The target is a LuxR-family two-component transcriptional regulator from Bacteroidota.

Target sequence: MDVFIIDDHPIVLQGLKNLLESREGIRVTGIFDQADSALAALDSHIPEVMLMDINLPDISGVTLCQQVKQAHPEIRVVALSIHNERSVIMSMLQSGASGYVLKNAIGDDIVAALQAAMEGQIYLCAETQKALNEAPGTEPKEIPRLTRREKEILELIGQGYTTQQIAAELFISTHTVESHRKNLKEKFGVPNTATVVRMAAELGLMR

Starting minibinder sequence: SREELYREQDEFFRQYFIYAYRLDRMKKRGASKEDLLKVLDEFYDFMNKEYAGAKQLEIVKKNINAYRKELDDYFNQ

Predicted starting complex, target first:
């Protein structure tokens, strides 16, 4: 099987290439650190499987998966993530991914996921399957909808701004910033804004 | 056997990715170049001790050298 690997962490990307090339029947025909270069390479070569990190520097892996499946529905996509949140997993599956592999469960899972994808099966490891089963009814049906102000605040949080700096930048009170932080946590269903930022980035809701 | 070879490779790469993702988390959290280089040295020392004489050690050395160059570019911007 011909495989593209997309991951913006060089030592991870090279390790994935070396692991997959150690297996009979797998050829790594492209490695990419950005979504744009991976998409451009599809003009010259169509892999059977794309192994992609959800968190890429130019676009989210959710968005990349949607674009790949829309243009090349026969390419099977396997997602890589450090996160095991139900909403992220569901968004990747809804975008057309054939597998979801946790980065902390490396080795056997990645090869098994690629093999399952080639057989037309969806691969989820036991930990990911458990995450899907343990949070019934807390799953949003769609990606959370953010107000314009919420997006502005989320971008500044992601850049490392404090509540006081956000208030100064947007010409609002620190109390108003805290209210928006609370609303963001509620919309994502998580206890802290660091988790909100991480999930929003993976879902393509911020740069 | 093929199964034994794959099992040994999976163990090797499991340890590889423990370090690779530790470095990734450190860089994302703003670790200094010096701290990242210390973990790279720890990575090499661990793999060299655990897998002495293994052909795969050249993979670790090559990937570490490439990552050192990437860190130089990153911190010089």
């Amino acid at each position: 099987m011909d495989v593209f690997i997309i991951d913006d962490h060089p030592i991870v990307l090279q390790g994935l290439k070396n692991l997959l090339e150690s297996r009979e029947g797998i050829r790594v025909t492209g490695i990419f650190d950005q979504a744009d270069s991976a998409l451009a390479a599809l003009d010259s070569h169509i892999p059977e499987v794309m192994l992609m990190d959800i968190n890429l520097p130019d676009i989210s892996g959710v968005t990349l998966c949607q674009q790949v499946k829309q243009a090349h529905p026969e390419i099977r996509v396997v997602a890589l993530s450090i996160h095991n949140e139900r909403s992220v997993i569901m968004s990747m599956l809804q975008s057309g991914a054939s597998g979801y592999v946790l980065k902390n469960a490396i080795g056997d899972d990645i090869v098994a996921a690629l093999q399952a994808a080639m057989e037309g099966q969806i691969y989820l490891c036991a930990e990911t399957q458990k995450a899907l089963n343990e949070a019934p009814g807390t799953e949003p049906k769609e990606i959370p909808r953010l107000t314009r102000r919420e997006k502005e605040i989320l971008e500044l949080i992601g850049q490392g701004y404090t509540t006081q700096q956000i208030a100064a930048e947007l010409f609002i009170s620190t109390h108003t910033v805290e209210s928006h932080r609370k609303n963001l946590k509620e919309k994502f269903g998580v206890p802290n804004t660091a988790t909100v930022v991480r999930m929003a980035a993976e879902l393509g809701l911020m740069r | 056997s093929r199964e034994e070879l794959y099992r040994e490779q999976d163990e090797f790469f499991r340890q590889y990715f423990i370090y690779a993702y530790r470095l990734d988390r450190m860089k994302k959290r703003g670790a200094s170049k010096e701290d990242l280089l210390k973990v790279l040295d720890e990575f090499y020392d661990f793999m060299n001790k655990e897998y002495a004489g293994a052909k795969q050690l050249e993979i670790v050395k090559k990937n570490i050298n490439a990552y050192r160059k990437e860190l130089d570019d990153y911190f010089n911007q």

All structures and binding effects described here are computed predictions rather than measurements.

## Mutant 1: R2K/D72E

With R2K/D72E, predicted affinity is higher than for the starting binder. Lys2, in the first helix, keeps the salt bridge that arginine makes with target Glu24. Position 72, in the third helix, has no lasting contact with either acidic side chain. The contacts do not explain the gain, but this mutant becomes the parent sequence, the basis for further edits and comparisons.

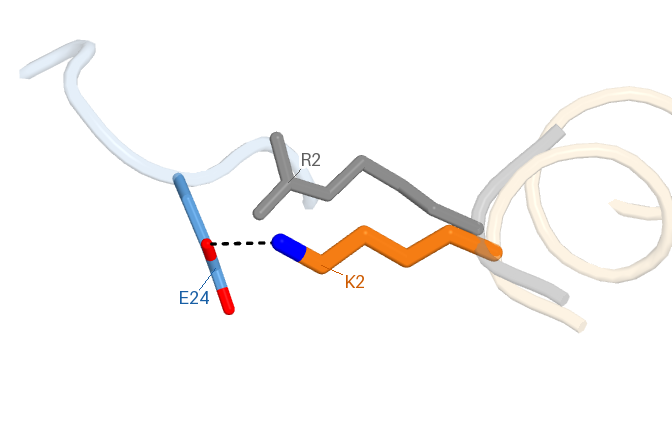
R2K beside target Glu24, with the old side chain in gray, the new one in orange and the target in blue. Dashes in these pictures mark polar contacts in a single prediction; the text follows the consensus of the predictions, so the two can differ.

## Mutant 2: A20W/N63P

A20W/N63P is predicted to bind far worse. In the parent sequence, Ala20 rests against target Ile11 and Asn63 hydrogen-bonds to target Asn18; the mutant cannot be placed reliably. Tryptophan may be too bulky, while proline removes the bonding amide and may distort the third helix. Neither edit is kept.

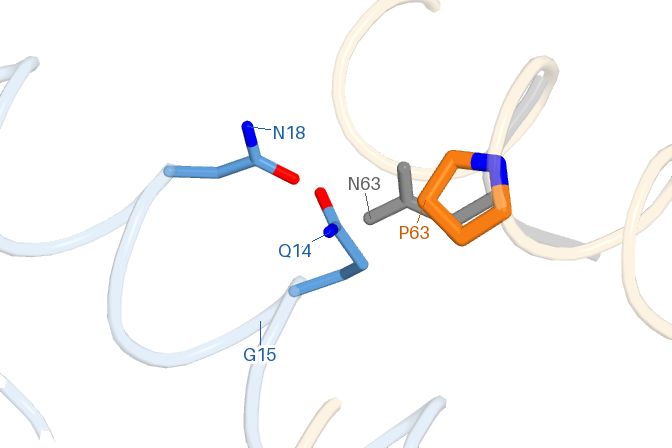
N63P overlaid on the parent pose, near target Gln14, Gly15 and Asn18.

## Mutant 3: F13T/Y16W

For F13T/Y16W, computed binding goes down sharply, and the pair is dropped. The parent's Phe13 covers target Asn18 and Leu19, while its Tyr16 lies against target Ile11 and Gly15 and hydrogen-bonds to the Ile11 backbone. No dependable complex emerges for the mutant. Threonine offers less nonpolar surface, and tryptophan may not fit where tyrosine does.

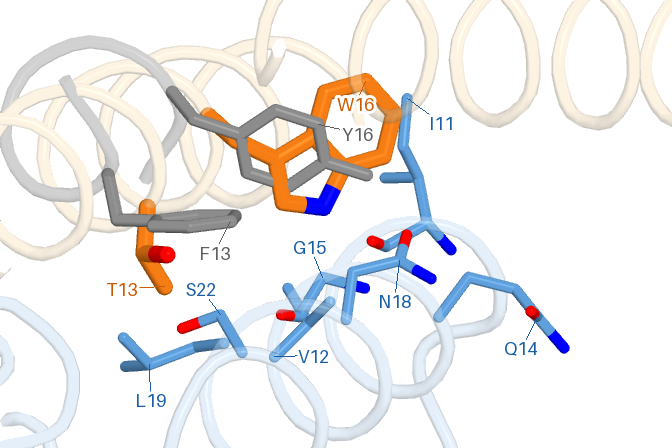
F13T/Y16W overlaid on the parent pose, along target Ile11, Gly15, Asn18 and Leu19.

## Mutant 4: A20R/R29V

A20R/R29V is expected to be a much weaker binder and is set aside. Its position on the target is uncertain. Binder Arg29 only grazes target Gln159 in the parent, so the likelier cause is a long, charged arginine replacing Ala20 beside the target's nonpolar Ile11, although the edits are not tested separately.

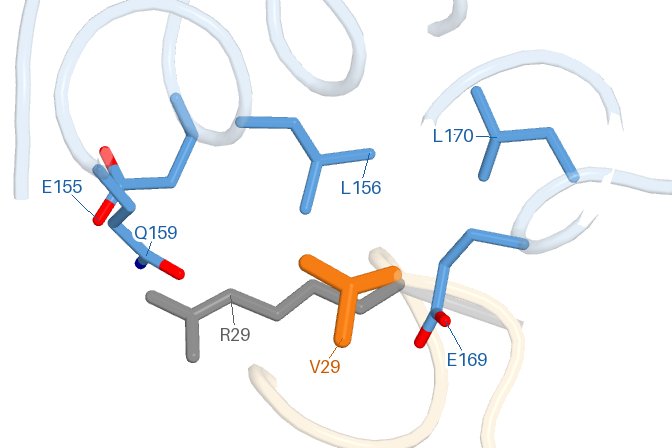
R29V overlaid on the parent pose, near target Glu155, Leu156 and Gln159.

## Mutant 5: F17Y/K28R

After F17Y/K28R, predicted affinity is far lower, so the parent sequence stands. Binder Phe17 sits against target Val12, Gly15 and Leu16, where an added hydroxyl could be costly to bury. Binder Lys28 lies near target Arg207, and arginine retains that like charge. Without a trustworthy model of the mutant complex, either contribution remains conjecture.

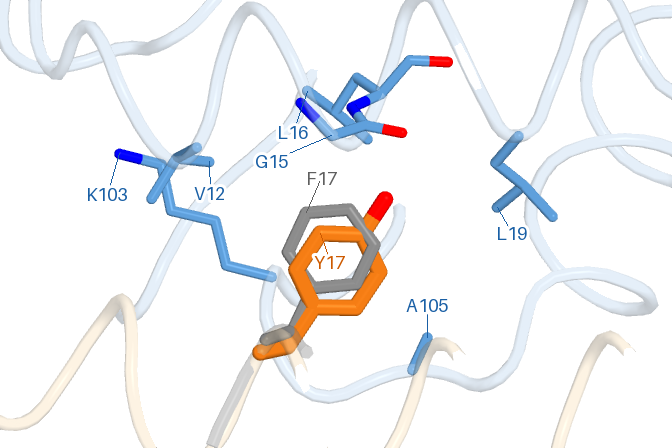
F17Y among target Val12, Gly15, Leu16 and Leu19.

## Mutant 6: Q9L/D24E

With Q9L/D24E, computed binding goes up, and both edits enter the parent sequence. Binder Glu24 gives up aspartate's hydrogen bond to target His9 but stays against that residue and gains a salt bridge to target Lys103. The longer reach plausibly outweighs its approach to the target's negative Asp8. Binder Leu9, like the glutamine before it, makes only marginal contact with target Ser22 in this model.

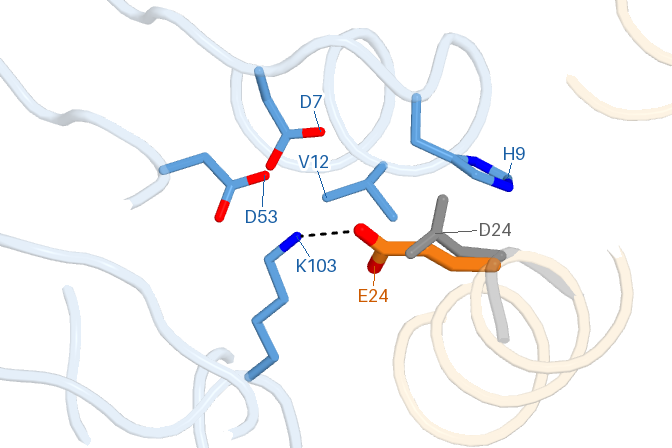
D24E with target Asp7, His9, Val12, Asp53 and Lys103.

## Mutant 7: R14K/A20S

R14K/A20S is predicted to bind worse and is not retained. Lys14 loses arginine's contact with target Asp108, and binder Asp10 now lies near that like charge. Ser20 still touches target Ile11, but its hydroxyl may suit this nonpolar neighbor less than alanine's methyl does.

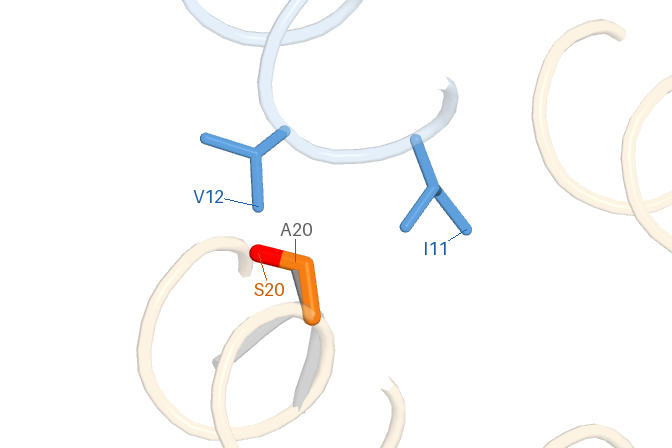
A20S beside target Ile11 and Val12.

## Mutant 8: Y16F/E24D

Y16F/E24D gives a much lower predicted affinity and is discarded. Phe16 still meets target Ile11 and Gly15 but lacks the hydroxyl that bonds to the backbone. Binder Asp24 touches target His9 without bridging to Lys103. In the binder's third helix, Ile59 also loses its contact with target Asn18, and Asn63 its hydrogen bond. The polar losses probably add up.

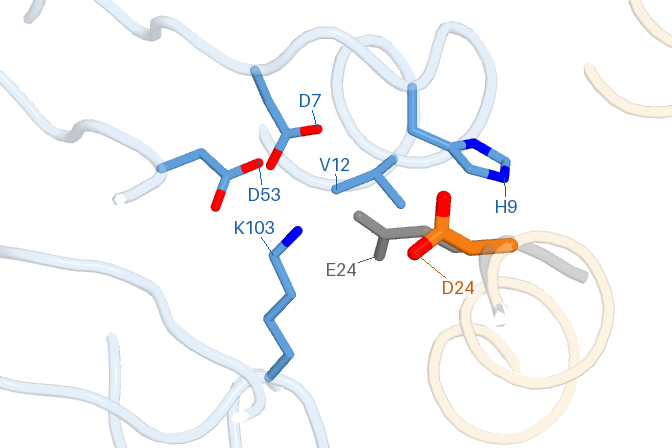
E24D with target Asp7, His9, Val12, Asp53 and Lys103.

## Mutant 9: K27E/I59T

K27E/I59T is expected to be a stronger binder and becomes the parent sequence. Where Lys27 has no stable partner, Glu27 lies against target His9 and hydrogen-bonds to it, a natural pairing of carboxylate and imidazole. The smaller Thr59 keeps only a trace of isoleucine's contact with target Asn18, and binder Phe17 trades target Val12 and Ile106 for Leu19. The new hydrogen bond is a plausible, though not isolated, source of the gain.

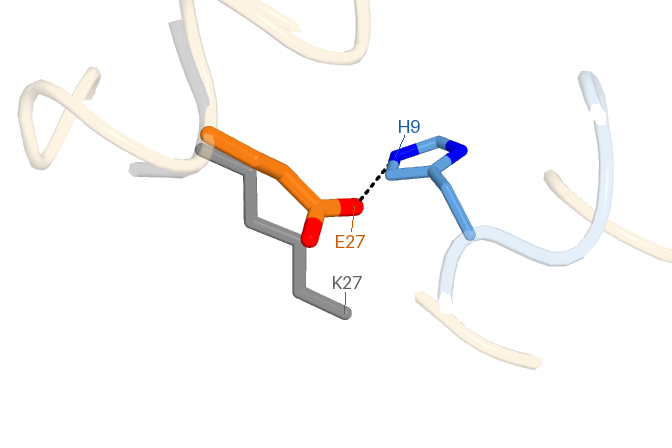
K27E beside target His9.

## Mutant 10: L9P/R14L

With L9P/R14L, computed binding goes down steeply, and neither edit carries forward. Pro9 loses leucine's contact with target Ser22. Nearby, binder Lys2 loses its salt bridge to target Glu24, and Tyr6 its hold on target Arg23 and the Glu24 backbone, suggesting that proline disrupts the start of the helix. Leu14 meets target Ile106 more fully than arginine does, without making up the difference.

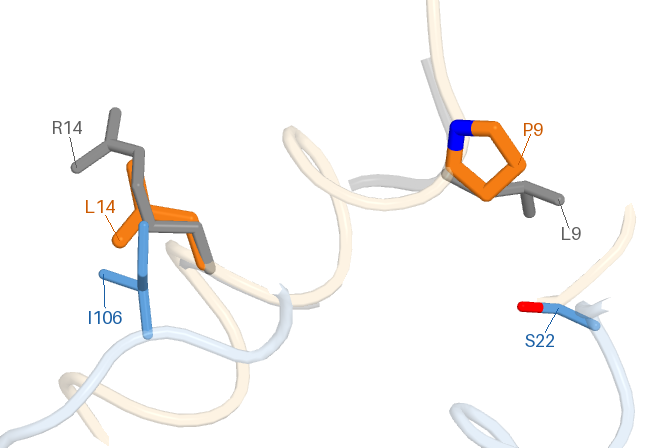
L9P/R14L with target Ser22 and Ile106.

## Mutant 11: F17E/K28T

F17E/K28T is predicted to bind far worse, leaving the parent sequence unchanged. No reliable binding arrangement is found. The parent's Lys28 only brushes target Asn55, whereas its Phe17 covers target Gly15, Leu16 and Leu19. As with tyrosine at position 17, a polar group probably suits this nonpolar patch poorly.

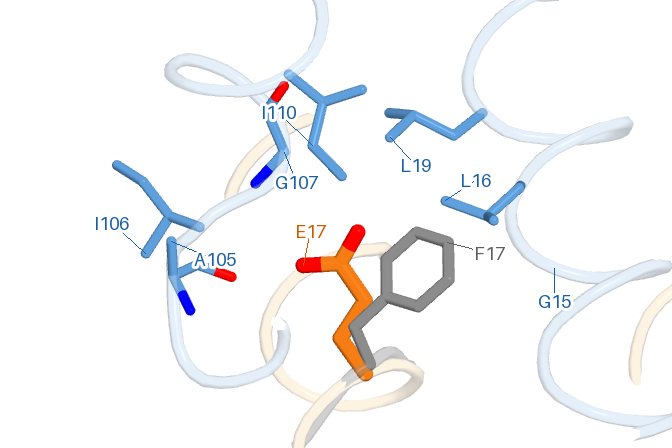
F17E among target Gly15, Leu16, Leu19 and Ile106.

## Mutant 12: Y6A/E27K

For Y6A/E27K, predicted affinity is lower, and both edits are dropped. Ala6 loses tyrosine's contacts with target Arg23 and Glu24, binder Lys2 loses its salt bridge, and Lys27 forfeits the bond to target His9. New contacts from binder Tyr16 to the target Gly15 backbone and from binder Ala20 to target Val12 apparently do not compensate.

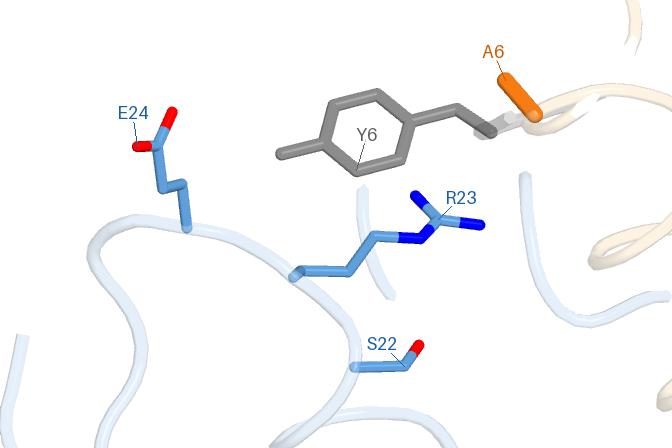
Y6A beside target Ser22, Arg23 and Glu24.

## Mutant 13: A20F/N63S

A20F/N63S is expected to be a far weaker binder and is not kept. Again, a mutant with a large residue at position 20 has no well-defined placement, which suggests little room beside target Ile11. Serine may also be too short to reproduce Asn63's contact with target Gln14 and hydrogen bond to target Asn18.

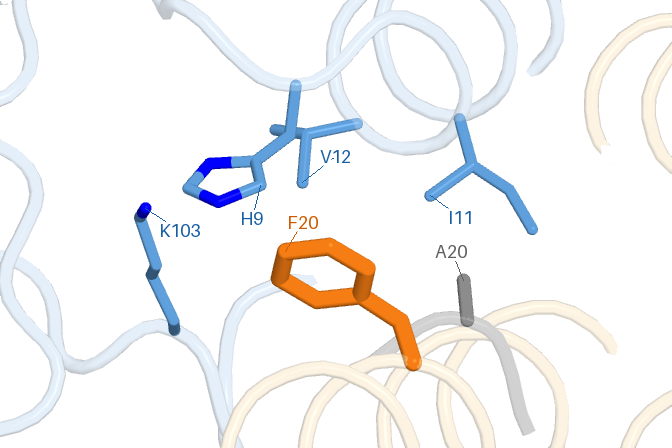
A20F with target His9, Ile11, Val12 and Lys103.

## Mutant 14: Q15P/Y21K

Computed binding for Q15P/Y21K goes down greatly, so the parent sequence stays. Binder Tyr21 touches target Val12, Lys103 and Asn104; lysine meets target Ile82 instead, and binder Ala20 leaves target Ile11. Position 15 has no persistent contact before or after, but proline there may bend the main binding helix. Repulsion between the new lysine and target Lys103 could also contribute.

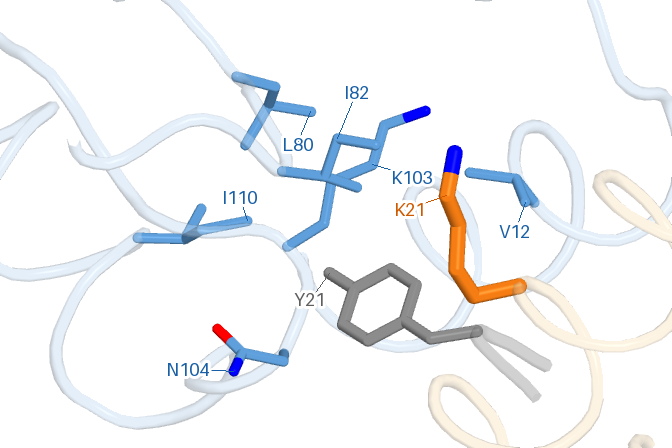
Y21K with target Val12, Ile82, Lys103 and Asn104.

## Mutant 15: Y6N/Y21A

Y6N/Y21A leaves predicted affinity about the same and is not adopted. Asn6 only skims target Arg23 and lacks tyrosine's backbone hydrogen bond, while Ala21 keeps target Lys103 and Asn104 but loses Val12. Binder Arg14 gains a salt bridge to target Asp108 and Phe17 regains target Val12, perhaps offsetting the losses. Neither tyrosine appears essential, which casts suspicion on E27K in mutant 12, and on the proline or added charge in mutant 14.

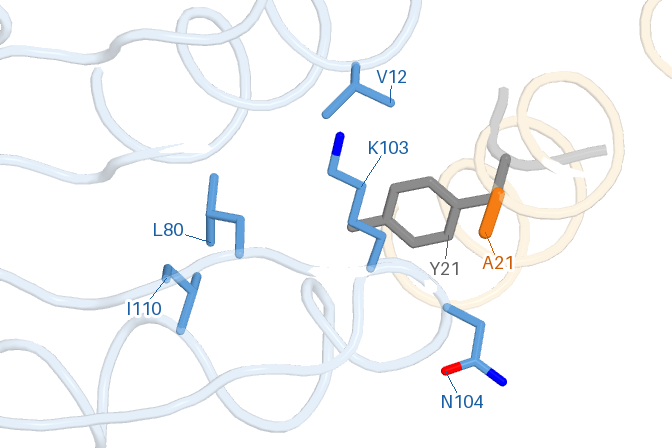
Y21A with target Val12, Lys103 and Asn104.

## The resulting design

Mutant 9 is the best overall. It carries R2K/Q9L/D24E/K27E/I59T/D72E and is predicted to bind far better than the starting binder, with a confidently modelled interface.

Final sequence: SKEELYRELDEFFRQYFIYAYRLERMEKRGASKEDLLKVLDEFYDFMNKEYAGAKQLETVKKNINAYRKELEDYFNQ

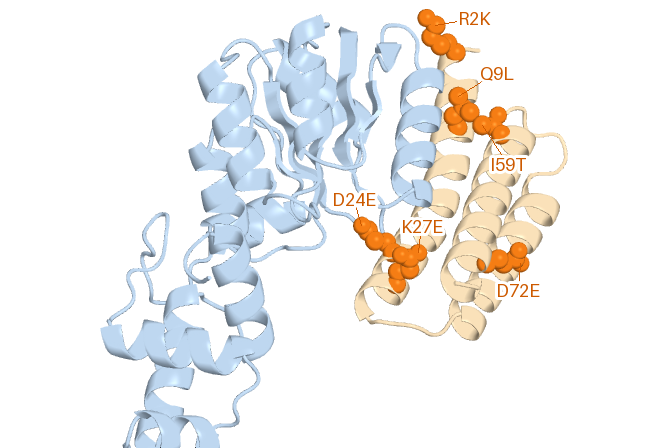
The final complex, with the target in pale blue, the binder in pale orange and side chains that differ from the start as orange spheres.

The predictions favor an unbroken first helix with a nonpolar center, though paired edits make each assignment an inference. Phe13 and Phe17 cover the target surface around Gly15, Leu16 and Leu19. Tyr16 supplies both a ring and a hydrogen bond to target Ile11, beside which position 20 does best as a small alanine.

Around this center they favor polar partners: binder Glu24 reaching target Lys103, Glu27 bonding to target His9, and Asn63 bonding to target Asn18. Binder Lys2 and Asp10 complement target Glu24 and Arg23, respectively, while positions 6 and 21 can tolerate smaller neutral residues. The changes to avoid are bulk at position 20, polarity at 17, loss of the polar contacts at 16, 24 and 27, and proline within the binding helices.